# Fitting an antibody to a charged surface of NifX

This site on the nitrogen fixation protein NifX, from Desulfuromonadales, poses a mixed chemical problem. Loops rich in acidic and basic side chains lie beside strands bearing hydrophobic ones. A binder must cover the nonpolar surface while giving the charges it buries a substitute for water.

Target sequence: MKVAFASNDKIHVNEHFGRAEQFMIWEVGPEEAGFTGVVQVKTEGDDEADRIESRCSGLADCALVYVAEIGGPAAARLVAKKIHPIKSKEREPITTVVAKLQEVLRDSPPPWLRKALLKGERPGLEA

Starting antibody Fv: VH: EVQLVQSGAEVKKPGESLKISCKGSGYSLINSLIGWVRQMPGKGLEWMGDIAVAISFITYSEKFKVQVTISADKSISTAYLQWSSLKASDTAMYYCARPDNSSKSDQGNAFVYWGQGTLVTVSS VL: DIVMTQTPLSLSVTPGQPASISCRSSQSLLRLNGDTNLHWYLQKPGQSPQLLIYKVSNRFSGVPDRFSGSGSGTDFTLKISRVEAEDVGVYYCSQDTFNSTTFGQGTKVEIK

Every complex described here is a model, and every outcome is computed rather than measured. Numbering is sequential along each chain. Antibody residues are labelled heavy-chain or light-chain, and the others belong to NifX. Each mutant is built on and compared with the reference, the best design so far.

## 1. Heavy-chain N101D/light-chain N99V

In silico, N101D/N99V should lower affinity for NifX. In the reference, heavy-chain N101 makes backbone hydrogen bonds with H12 and R91, while light-chain N99 hydrogen-bonds with K10 and Q22. Valine lacks a polar side chain and aspartate adds a charge, but the mutant has no reliable pose, so neither can be singled out.

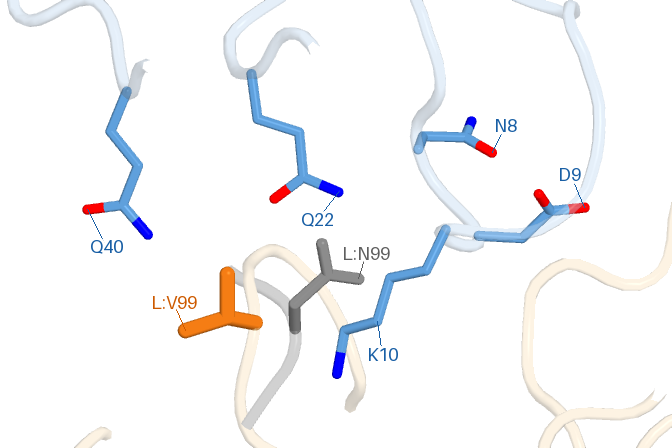
Light-chain N99V near target K10, Q22 and Q40, with the old side chain gray, the new one orange and target residues blue. In every panel, a dashed line is a polar contact in that particular model; the text counts only contacts that most of the models share.

## 2. Heavy-chain N109T/light-chain F98H

Judged against the reference, this variant's predicted hold is neither firmer nor looser. Both positions start at the fringe of the interface. Heavy-chain T109 now rests against D9 and light-chain H98 hydrogen-bonds to E21, but contacts lost elsewhere, including heavy-chain F57 with M24, may offset these gains. Neither change is kept.

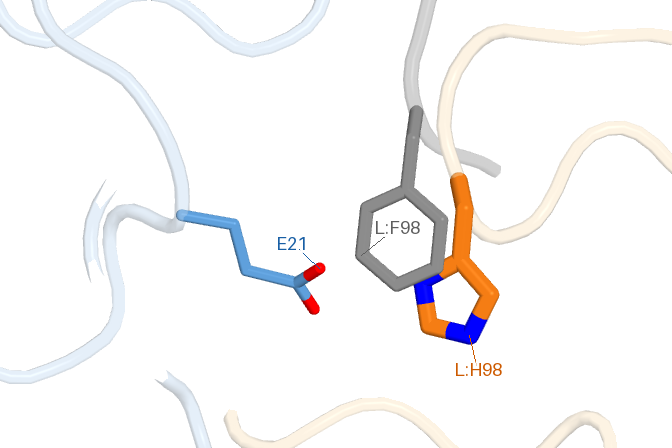
Light-chain F98H beside target E21.

## 3. Heavy-chain I55W/light-chain N33H

The I55W/N33H mutant is expected to bind about as well as the reference, which stays. Heavy-chain W55 retains isoleucine's contacts with W26 and F35 and also reaches K10, I11, I94 and T95. Light-chain H33, like asparagine, bonds to E15 and lies against R19. Touching more of the target brings no evident benefit here.

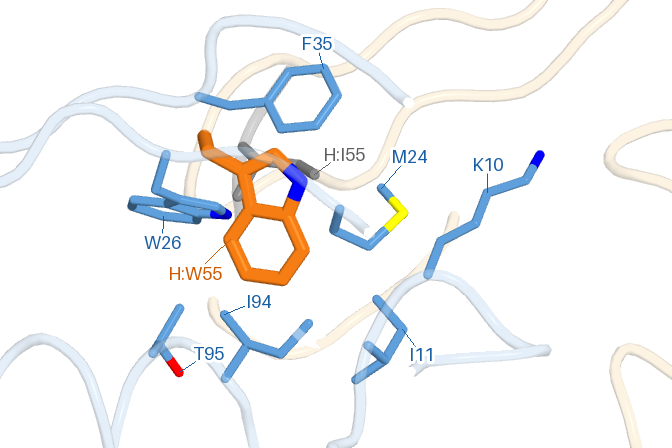
Heavy-chain I55W among target K10, I11, W26, F35, I94 and T95.

## 4. Light-chain R31S

The modelled grip of the R31S variant loosens. Light-chain R31, in CDR-L1, forms a salt bridge with E21. The mutant cannot be placed with confidence, but serine is short and neutral, so losing the charge pair is a likely cause.

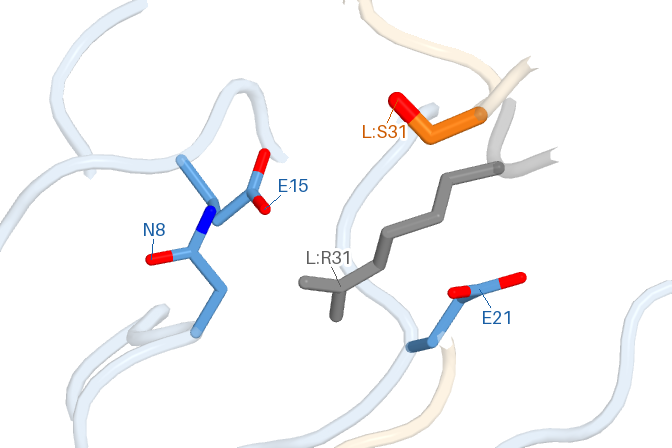
Light-chain R31S near target N8, E15 and E21.

## 5. Heavy-chain I55V/N101T

Against NifX, I55V/N101T makes for a worse predicted binder, with an uncertain pose. Valine shortens the side chain that meets W26 and F35. Threonine, branched close to the backbone, might disturb the CDR-H3 bonds with H12 and R91. Either could be responsible.

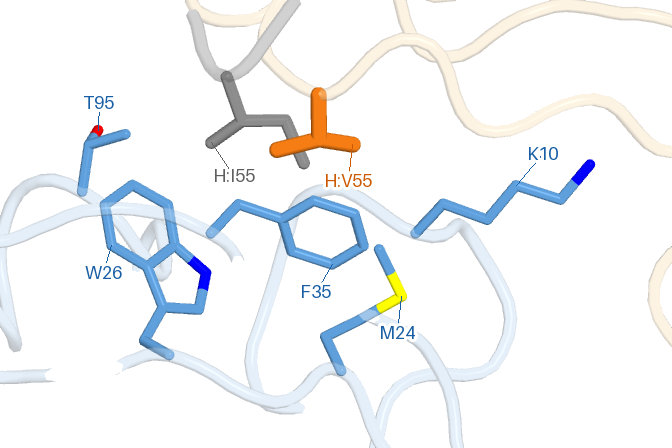
Heavy-chain I55V beside target W26 and F35.

## 6. Light-chain N99H

In silico, N99H should weaken binding. No dependable pose emerges, but histidine's rigid ring may fit poorly where asparagine meets K10 and Q22. Being able to hydrogen-bond is apparently not enough at this position.

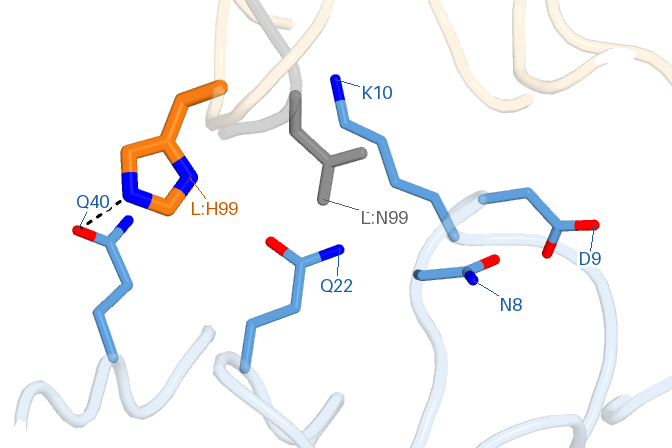
Light-chain N99H near target K10, Q22 and Q40.

## 7. Light-chain L32S

Compared with the reference, the L32S variant's computed hold is looser. Light-chain L32 nestles against R19, T43 and R51, a reminder that arginine offers packing surface as well as charge. Serine probably covers too little of it, although the mutant's placement is unresolved.

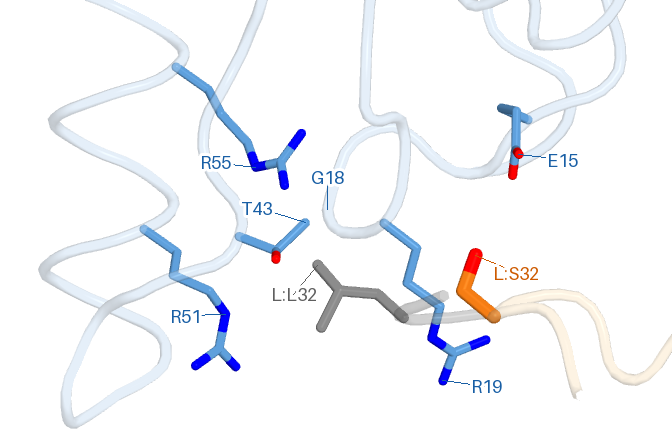
Light-chain L32S near target R19, T43 and R51.

## 8. Heavy-chain F57W

The F57W mutant is predicted to bind much as the reference does and is not kept. Both rings lie against K10, M24, F35 and V38, while CDR-H3 rearranges its bonds to R91. The patch seems to accept a larger aromatic without rewarding it.

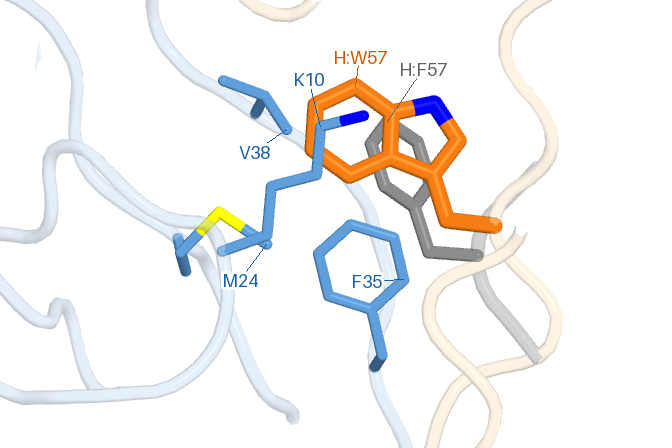
Heavy-chain F57W against target K10, M24, F35 and V38.

## 9. Heavy-chain N31H/I55V

The predicted grip of N31H/I55V slackens, and no clear pose is found. In the reference, heavy-chain N31 only grazes I11, P93 and T95, whereas heavy-chain I55 sits on W26 and F35. Valine has now appeared in two losing pairs, which casts suspicion on it without isolating its effect.

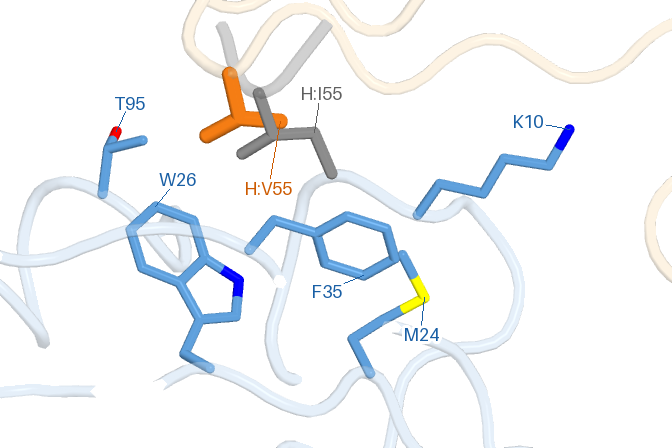
Heavy-chain I55V near target M24, W26, F35 and T95.

## 10. Heavy-chain F57Q/light-chain L32S

F57Q/L32S makes for a poorer binder in the model, with no trustworthy pose. It removes both the ring beside M24, F35 and V38 and the leucine beside R19. Because light-chain L32S is unfavorable alone, we learn little about the glutamine.

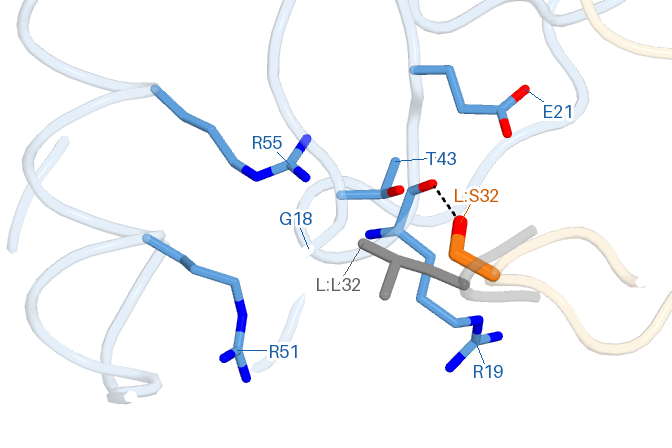
Light-chain L32S near target R19, E21, T43 and R51.

## 11. Heavy-chain N31Y/light-chain N33D

In silico, N31Y/N33D should reduce affinity, so the starting design remains the reference. Light-chain N33 hydrogen-bonds to E15, which an aspartate could repel. Tyrosine might also crowd the rim near I11, P93 and T95. The pose is too uncertain to decide between them.

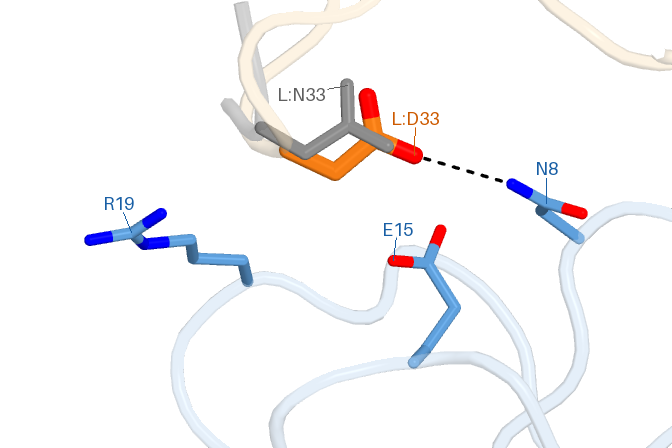
Light-chain N33D near target N8, E15 and R19.

## 12. Heavy-chain F57Y/F111L

Judged against the reference, this variant's predicted hold is firmer, and it becomes the new reference. Heavy-chain Y57 keeps the ring's contacts with K10, F35 and V38, though not M24. Heavy-chain residue 111 has no steady target contact before or after, so any effect is presumably indirect.

Elsewhere, heavy-chain D106 gains a salt bridge with R91, while backbone bonds with R91 and K10 are lost. These contacts do not reveal which change helps.

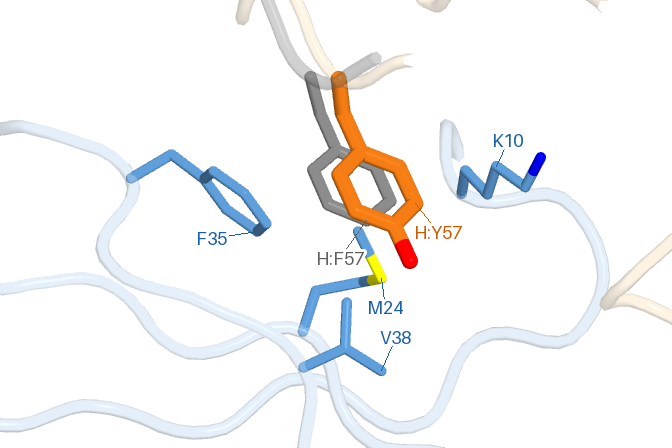
Heavy-chain F57Y with target K10, M24, F35 and V38.

## 13. Light-chain L32W

The L32W mutant is expected to bind more avidly than the reference and is carried forward. In the reference, leucine touches R19, E21 and T43. Tryptophan instead spreads across E15, H16, R19, A68 and E69 and hydrogen-bonds to E15, while light-chain N33 loses its own bond there.

The heavy chain adjusts too: its Y57 bonds to Q40, its L33 meets D9 and its A52 meets K10. The order of serine, leucine and tryptophan suggests that this charged patch rewards a broad side chain, perhaps helped by the indole NH.

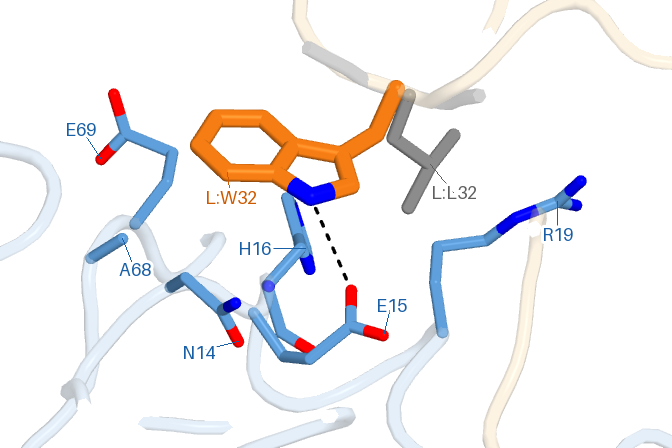
Light-chain L32W near target E15, H16, R19, A68 and E69, with the old binder laid onto the new pose.

## 14. Heavy-chain A52F/I58L

The computed grip of A52F/I58L loosens sharply, leaving no credible pose. Heavy-chain A52 lies against K10, which heavy-chain I58 merely brushes. Phenylalanine may crowd this lysine away from its partners, heavy-chain D50 and T59, though the leucine could also contribute.

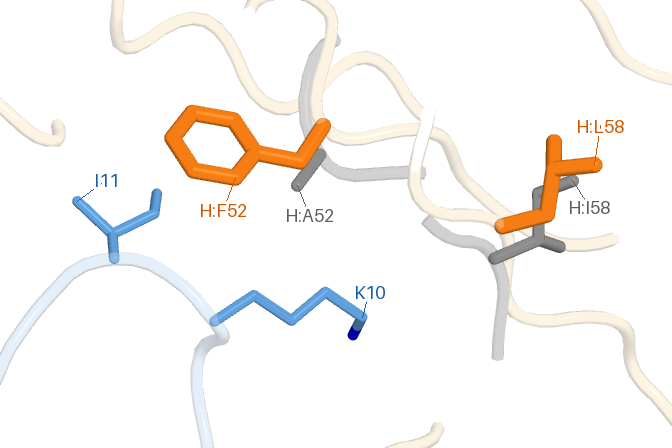
Heavy-chain A52F/I58L near target K10 and I11.

## 15. Light-chain R31Q

Against NifX, R31Q makes for a weaker predicted binder. In the current reference, light-chain R31 pairs with E15 and bonds to the backbone of N14. Glutamine does neither and only skims N8, and new heavy-chain contacts do not compensate. Together with the serine result, this suggests that arginine's charge and reach matter.

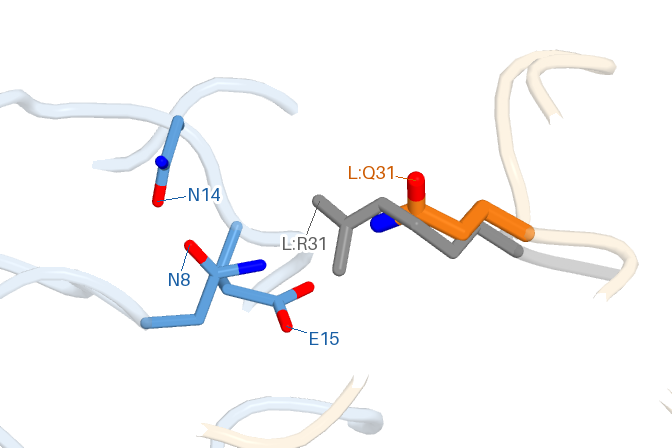
Light-chain R31Q near target N8, N14 and E15.

## 16. Heavy-chain S103P/light-chain N99K

In silico, S103P/N99K should raise affinity, and both changes are kept. Heavy-chain S103 scarcely reaches R91, whereas proline settles against P93. Heavy-chain D100 and G108 gain backbone bonds with R91, perhaps because proline shapes the loop.

Light-chain K99 exchanges asparagine's hydrogen bond to Q22 for packing there and a bond to Q40. A long, flexible side chain may manage what valine and histidine cannot, but those were tested on an earlier reference, and the proline could account for the gain.

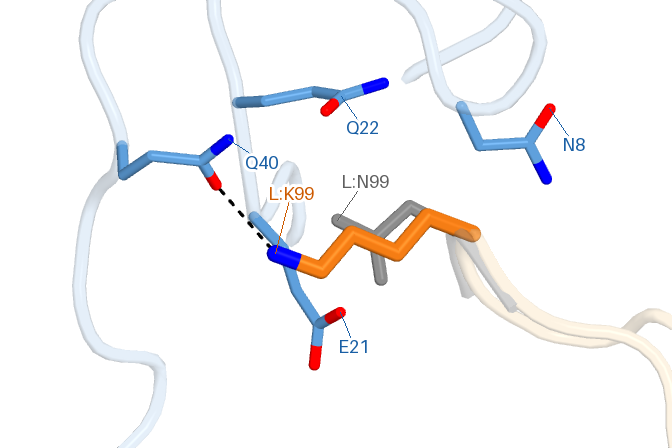
Light-chain N99K near target E21, Q22 and Q40.

## What NifX wants from a binder

The best design carries heavy-chain F57Y/S103P/F111L and light-chain L32W/N99K. It is predicted to bind far better than the start, with moderate confidence in the modelled interface.

Final sequence: VH: EVQLVQSGAEVKKPGESLKISCKGSGYSLINSLIGWVRQMPGKGLEWMGDIAVAISYITYSEKFKVQVTISADKSISTAYLQWSSLKASDTAMYYCARPDNSPKSDQGNALVYWGQGTLVTVSS VL: DIVMTQTPLSLSVTPGQPASISCRSSQSLLRWNGDTNLHWYLQKPGQSPQLLIYKVSNRFSGVPDRFSGSGSGTDFTLKISRVEAEDVGVYYCSQDTFKSTTFGQGTKVEIK

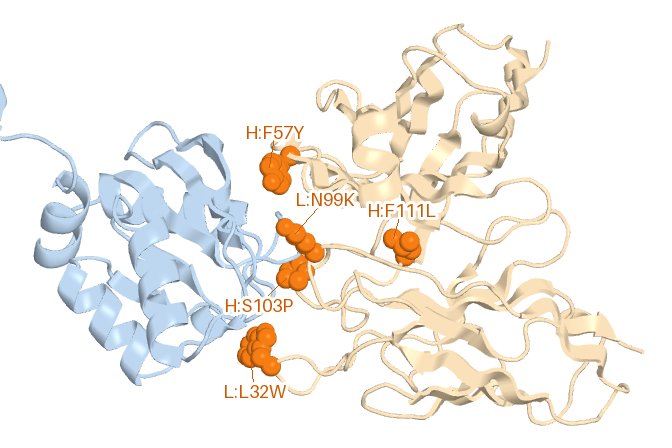
The final complex, with NifX pale blue, the antibody pale orange and side chains that differ from the start as orange spheres.

On the heavy chain, the predictions favor an acid at 50 and a hydroxyl at 59 to hold target K10, with a small residue at 52. Beside them, a hydrophobic side chain at least as large as isoleucine at 55 and an aromatic at 57 cover the patch around target F35. CDR-H3 supplies backbone bonds with target H12 and R91 and a proline against target P93.

On the light chain, they favor arginine at 31 facing target E15 and tryptophan at 32, the only improvement traced to a single change. Lysine at 99, reaching target Q40, is favored in company with heavy-chain P103.

The predictions argue against neutralizing light-chain R31, shrinking light-chain residue 32 or placing histidine at light-chain 99. With less certainty, since these changes came in pairs, they also discourage bulk at heavy-chain 52, valine at heavy-chain 55 and an acid at light-chain 33.